# Editing a minibinder against a sugar metabolism regulator

The target is a sugar metabolism transcriptional regulator from Pseudomonadota, possibly one domain of it.

Target sequence: MILSELTGYLAEHGRVALKDLSYRFDASPDALRGMLATLERKGRIRRVEGGAACAATCSKCDPDAMETYEWLGQARPDADPSP

Starting binder: SRRRRRRRIVRALRRLIRRVRRLLRRFRREGDKEILYEIIDELSDALFEYVEDDEELNYLLRMAWEYKAEGDVRGILRTIRRIIRRLREIIRAN

Predicted complex (target, then binder):
């Protein structure tokens, strides 16, 4: 459920900050990192250091605070959608 | 065939349970929390691949990650035992 929902959300939005995922799924960032690591090991996403949105003059841009995950385009297979 | 796929899943889940139990024995000897984290990773990888639609397993896996985030070793252990129990039920049903 949660892993399938994460997969669908990332596939829909392409690139999402960890903070936004934490709010969307009501889960701690550390718990999400574990679940996202599963998707990463399966080749579905990659972690992106530093958010591109943090290009402003603000010195508050912390790369860890802007931790972002990118969907790698491995869409759900159409060939065999159910057992 | 569906029968071949079911047999592969059952074998994989049995191997997963054996590996988790070995890691738990190692944890009991060594007390290293990193062993518990390895178990959670192994479970997450296998369950995503083989049993992605089981509501109970998905809930338990999320609980394990939340207990890890809290540093709650007892919570992790209890949750791993519940996962093993559910895996055995799935194996028996197939």
């Amino acid at each position: 459920m949660i892993l399938s929902e994460l997969t669908g959300y990332l596939a829909e939005h392409g690139r999402v900050a960890l903070k936004d995922l934490s709010y969307r799924f009501d889960a701690s960032p550390d718990a999400l990192r574990g679940m996202l690591a599963t998707l990463e090991r399966k080749g579905r996403i990659r972690r992106v250091e530093g958010g591109a949105a943090c290009a402003a003059t603000c010195s508050k841009c912390d790369p860890d605070a802007m931790e972002t995950y990118e969907w790698l385009g491995q869409a759900r297979p159409d060939a065999d959608p159910s057992p | 065939s569906r029968r071949r796929r079911r047999r592969r899943i059952v074998r994989a889940l049995r191997r997963l349970i054996r590996r988790v139990r070995r890691l738990l024995r190692r944890f009991r000897r060594e007390g290293d929390k990193e062993i518990l984290y390895e178990i959670i990773d192994e479970l997450s990888d296998a369950l995503f691949e083989y049993v992605e639609d089981d509501e109970e397993l998905n809930y338990l896996l999320r609980m394990a990650w939340e207990y890890k985030a809290e540093g709650d070793v007892r919570g992790i252990l209890r949750t791993i035992r519940r996962i093993i129990r559910r895996l055995r039920e799935i194996i028996r049903a197939n």

All structures and outcomes here are computed rather than measured, so they may be mistaken.

## S44N/E55D

Q: The starting binder is our first baseline. Its Ser44, on helix 2, hydrogen-bonds to target Thr38, while its Glu55, on helix 3, grazes target Met1. What does S44N/E55D do?

A: The design ranks worse. No reliable pose emerges, and neither edit can be blamed alone.

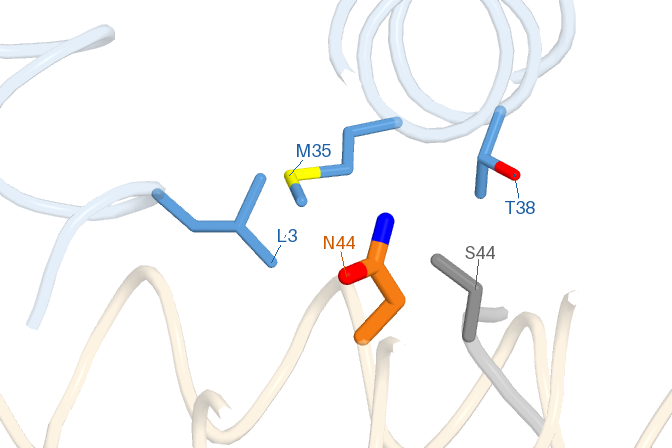
S44N near target Leu3, Met35 and Thr38, with the old side chain gray, the new one orange and target residues blue. In every panel, a dashed line is a polar contact in that particular model; the discussion ignores those that don't recur across predictions.

## N58D

Q: Binder Asn58, on helix 3, rests against target Met1 and hydrogen-bonds to its backbone. What if it becomes aspartate?

A: It ranks better and becomes the baseline. Asp58 touches target Met1 and Ile2 and hydrogen-bonds to the Ile2 backbone. Binder Arg62 also reaches Ile2, losing a bond to the backbone of target Asp26. A carboxylate probably suits the free backbone NH groups at the start of a helix.

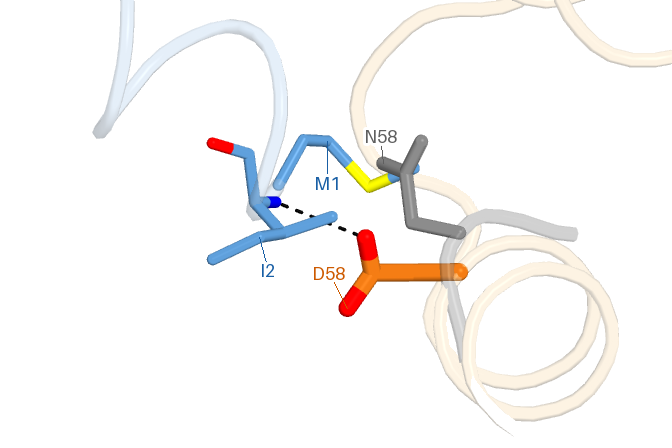
N58D beside target Met1 and Ile2.

## R62E

Q: Binder Arg62 lies against target Ile2 and Met35. How does reversing its charge fare?

A: Far worse, with no dependable pose. Glutamate may be too short to cover these hydrophobic residues, and may repel the binder's own Asp58.

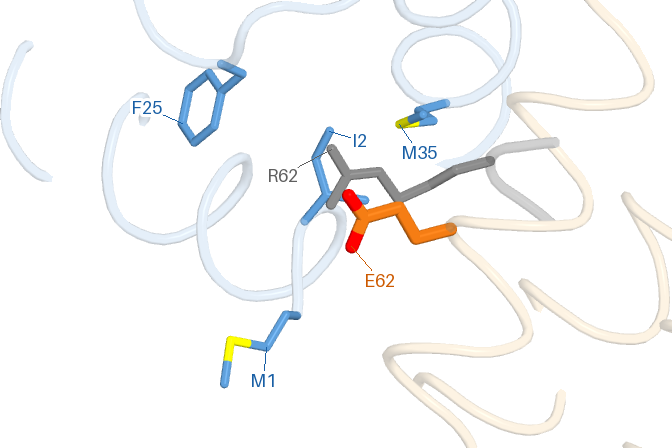
R62E with target Met1, Ile2, Phe25 and Met35.

## D45E

Q: On helix 2, binder Asp45 forms a salt bridge with target Arg41 and a backbone hydrogen bond to target Lys42. Does a longer acid matter?

A: The ranking hardly moves, so Asp45 stays. Glu45 keeps the bridge and touches Lys42, though binder Ser44 loses its bond to target Thr38. Either acid seems to serve.

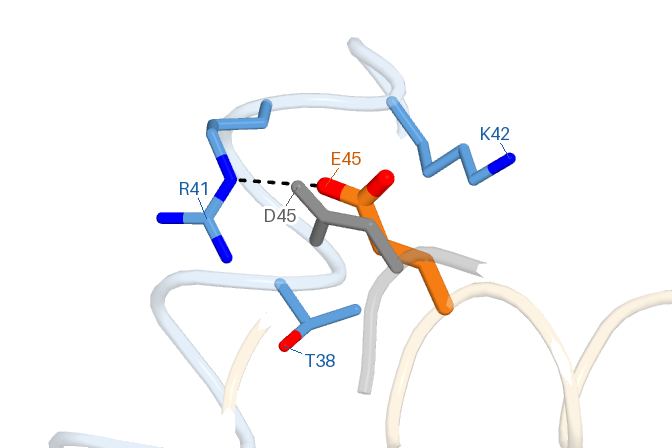
D45E with target Thr38, Arg41 and Lys42.

## S44T/D58Q

Q: Binder Ser44 bonds to target Thr38, and binder Asp58 to the backbone of target Ile2. What happens with threonine and glutamine in their places?

A: The pair ranks worse and yields no trustworthy pose. Added bulk at 44 or lost charge at 58 could be responsible.

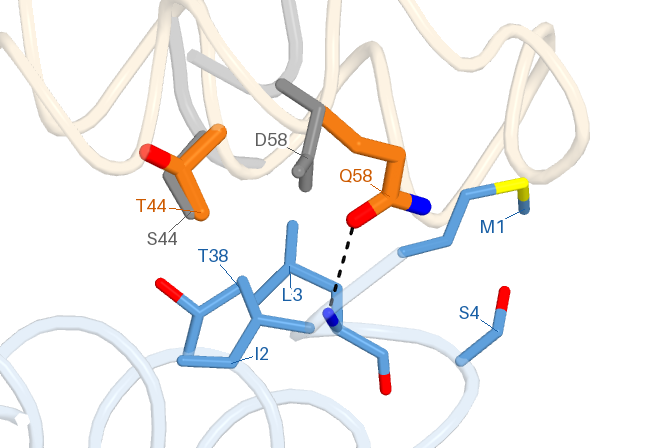
S44T/D58Q with target Met1, Ile2, Leu3, Ser4 and Thr38.

## E66L/A69Q

Q: Binder Glu66 hydrogen-bonds to the side chain and backbone of target loop residue Ser28 and touches target Ala31. Binder Ala69 brushes both, along with target Asp30. Where does E66L/A69Q land?

A: It ranks far worse, its placement uncertain. Leucine's side chain cannot hydrogen-bond, a plausible cause, but glutamine might also crowd the target.

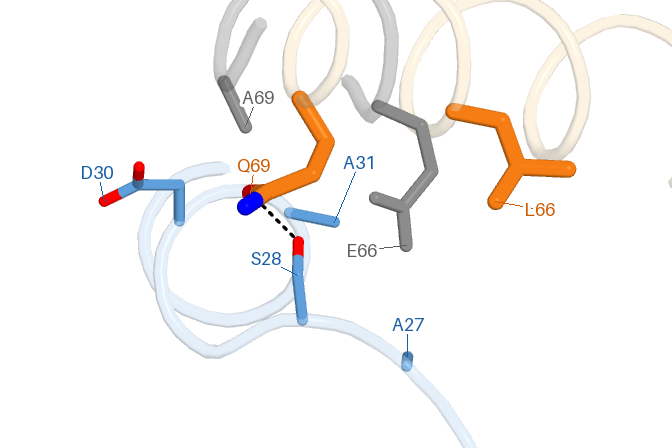
E66L/A69Q with target Ala27, Ser28, Asp30 and Ala31.

## E49V

Q: Binder Glu49, on helix 2, forms a salt bridge with target Lys42. What about valine here?

A: Valine ranks worse. There is no reliable pose to inspect, but losing the charge pair is a likely reason.

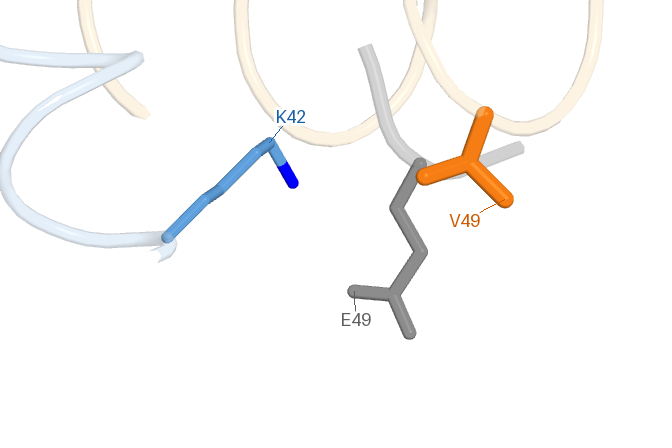
E49V beside target Lys42.

## W65F

Q: Binder Trp65, on helix 3, covers target Ala31, Gly34 and Met35. How does a smaller aromatic ring compare?

A: This design ranks far better and is the new baseline. Phe65 covers the same residues, and binder Leu61 now meets target Leu3. The smaller ring may let the helices settle closer together.

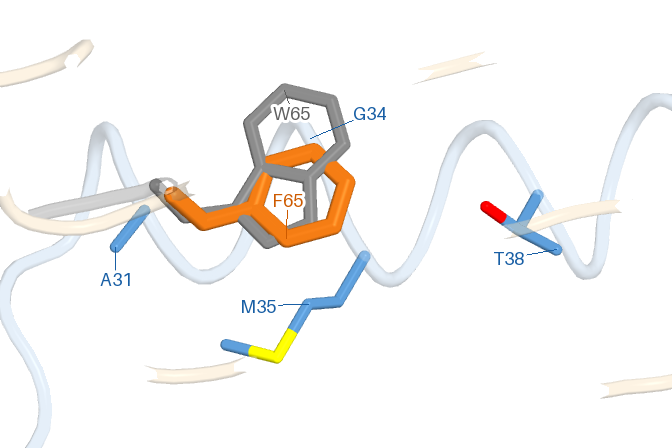
W65F against target Ala31, Gly34, Met35 and Thr38.

## D41N

Q: Binder Asp41, on helix 2, makes a salt bridge with target Arg41. What does neutral asparagine change?

A: The design ranks about the same, and Asp41 remains. Asn41 touches Arg41 without the bridge; perhaps binder Asp45 supplies enough charge.

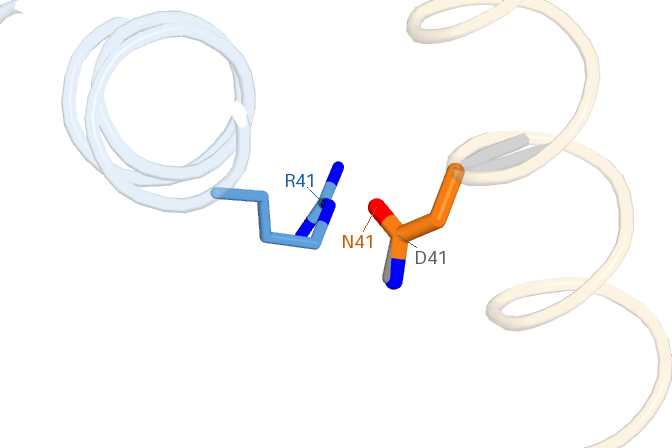
D41N beside target Arg41, with the old binder laid onto the new pose.

## F48S

Q: Binder Phe48, on helix 2, sits among target Leu3, Thr38, Leu39, Lys42 and Arg44. What follows if it becomes serine?

A: The ranking is far worse. Ser48 reaches only Leu3, and binder Asp45 loses contact with Lys42. Removing the ring probably leaves a largely hydrophobic hollow unfilled.

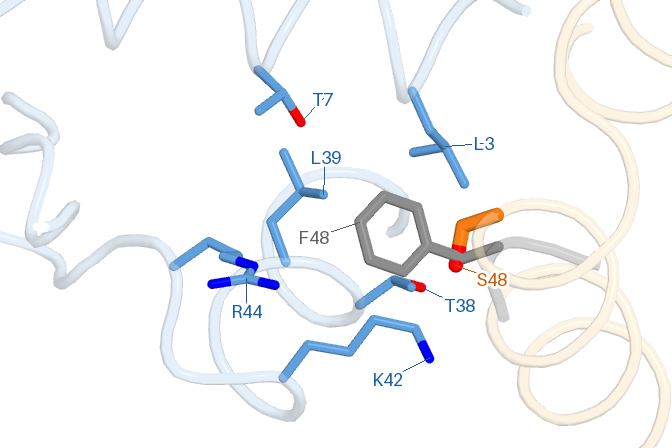
F48S among target Leu3, Thr38, Leu39, Lys42 and Arg44.

## E49D/M63Q

Q: Binder Glu49 pairs with target Lys42, while binder Met63 has no lasting target contact. What comes of E49D/M63Q?

A: The design ranks better, and both edits enter the baseline. Asp49 keeps the salt bridge, and Gln63 finds no steady target partner. The contacts do not explain the gain, and neither edit can claim it alone.

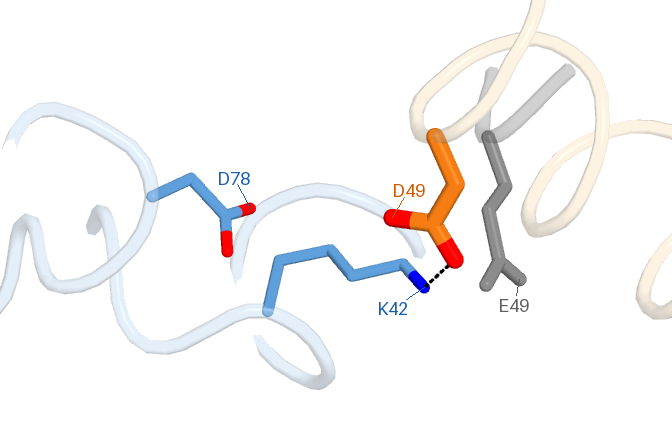
E49D with target Lys42 and Asp78.

## S44Q

Q: Binder Ser44 touches and hydrogen-bonds to target Thr38. How does the longer glutamine do?

A: It ranks far worse. Yet Gln44 keeps that bond, touches target Leu3 and Met35, and bonds to the Met35 backbone, while binder Asp45 gains hydrogen bonds. However, binder Leu61 and Ala69 lose contact with target Leu3 and Asp30, respectively. Bulk here may lever helix 3 away, outweighing the new contacts.

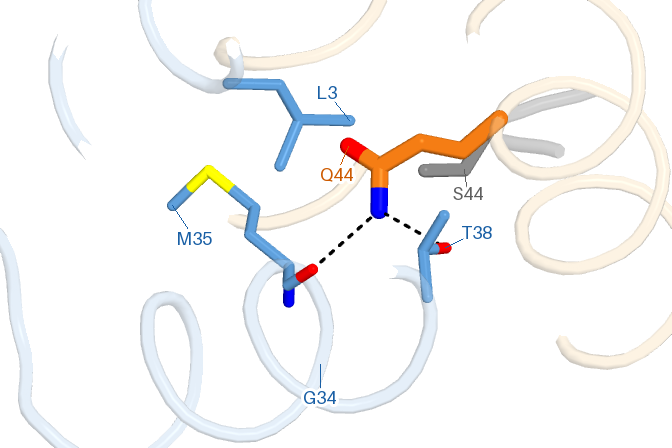
S44Q with target Leu3, Gly34, Met35 and Thr38.

## D41N, revisited

Q: Binder Asp41 still pairs with target Arg41. What does D41N do on the present baseline?

A: The ranking is essentially unchanged, and the edit is left out. Asn41 again touches Arg41, and binder Arg62 bonds to the backbone of target Asp26. This salt bridge appears dispensable.

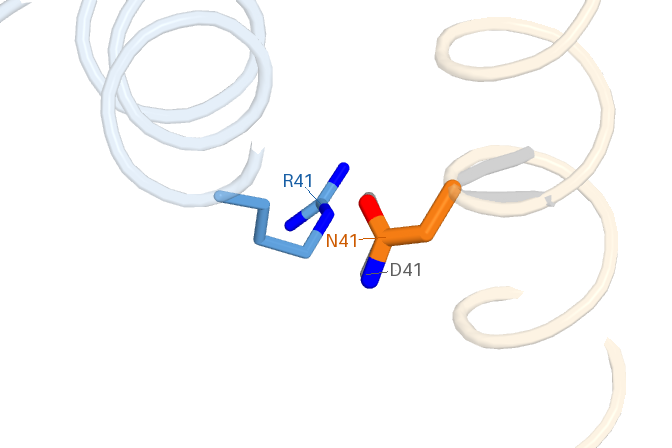
D41N next to target Arg41.

## D41N/F48Y

Q: Binder Asp41 faces target Arg41, and binder Phe48 fills the patch around target Leu3 and Leu39. What if they become asparagine and tyrosine?

A: The design ranks about level with the baseline, which stands. Asn41 keeps contact without the bridge. Tyr48 touches target Leu3, Leu39 and Lys42 and hydrogen-bonds to target Arg44, so the ring seems to keep its role.

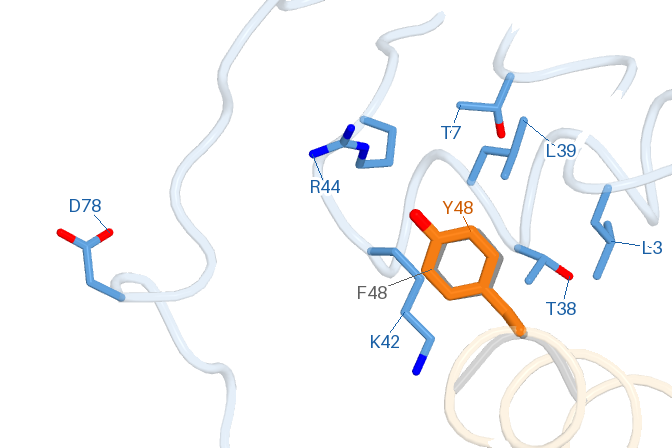
F48Y with target Leu3, Leu39, Lys42, Arg44 and Asp78.

## F48Y

Q: Binder Phe48 also leans on target Thr38 and Arg44. How does tyrosine fare alone?

A: About the same, so Phe48 stays. Tyr48 exchanges that packing for the hydrogen bond to Arg44, possibly an even trade. Binder Arg62 gains a salt bridge with target Glu5.

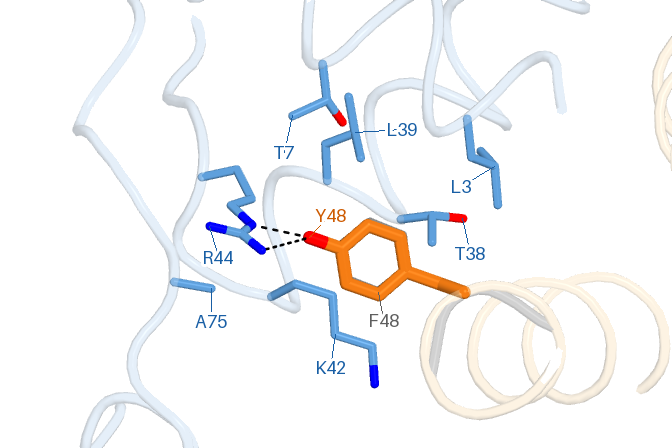
F48Y with target Leu3, Thr38, Leu39, Lys42 and Arg44.

## I9T/F48Y

Q: Binder Ile9, on helix 1, has no regular target contact, unlike binder Phe48 in its hydrophobic patch. What does I9T/F48Y bring?

A: No real change in rank, and neither edit is kept. Tyr48 repeats its contacts, and Thr9 makes no steady ones, which may explain the indifference.

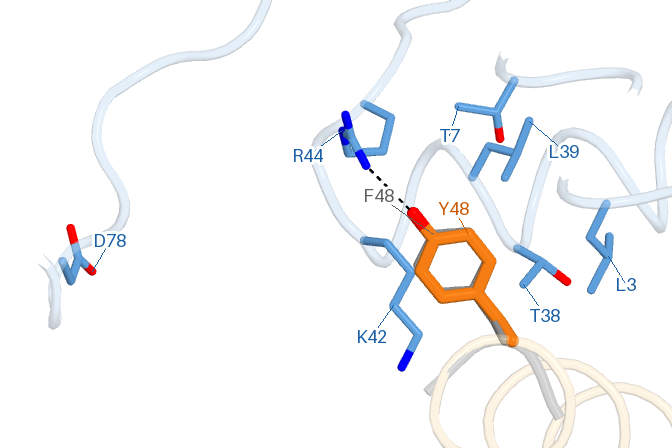
F48Y amid target Leu3, Thr7, Leu39, Lys42 and Arg44.

## The final design: E49D/N58D/M63Q/W65F

The best design ranks far better than the start and has a confidently predicted interface.

Final binder: SRRRRRRRIVRALRRLIRRVRRLLRRFRREGDKEILYEIIDELSDALFDYVEDDEELDYLLRQAFEYKAEGDVRGILRTIRRIIRRLREIIRAN

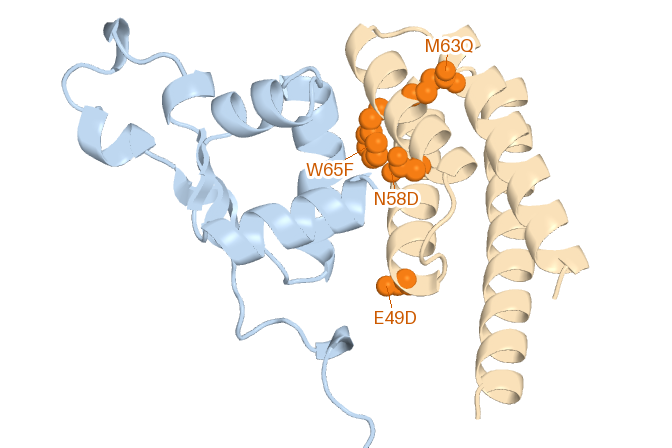
The final complex, with the target pale blue, the binder pale orange and the edited side chains as orange spheres.

What does this target want? On binder helix 2, the predictions favor phenylalanine or tyrosine at 48 against target Leu3 and Leu39, a small serine at 44 beside target Thr38, and acids at 45 and 49 facing target Arg41 and Lys42. Position 41 accepts aspartate or asparagine.

On binder helix 3, they favor aspartate at 58 for the backbone of target Ile2, arginine at 62, and phenylalanine over tryptophan at 65, against target Ala31, Gly34 and Met35. Binder Glu66, bonded to target Ser28, looks worth keeping, though it is never edited alone.

They argue against removing the ring at 48, reversing the charge at 62, placing valine at 49, or enlarging 44 to glutamine, even though that adds hydrogen bonds.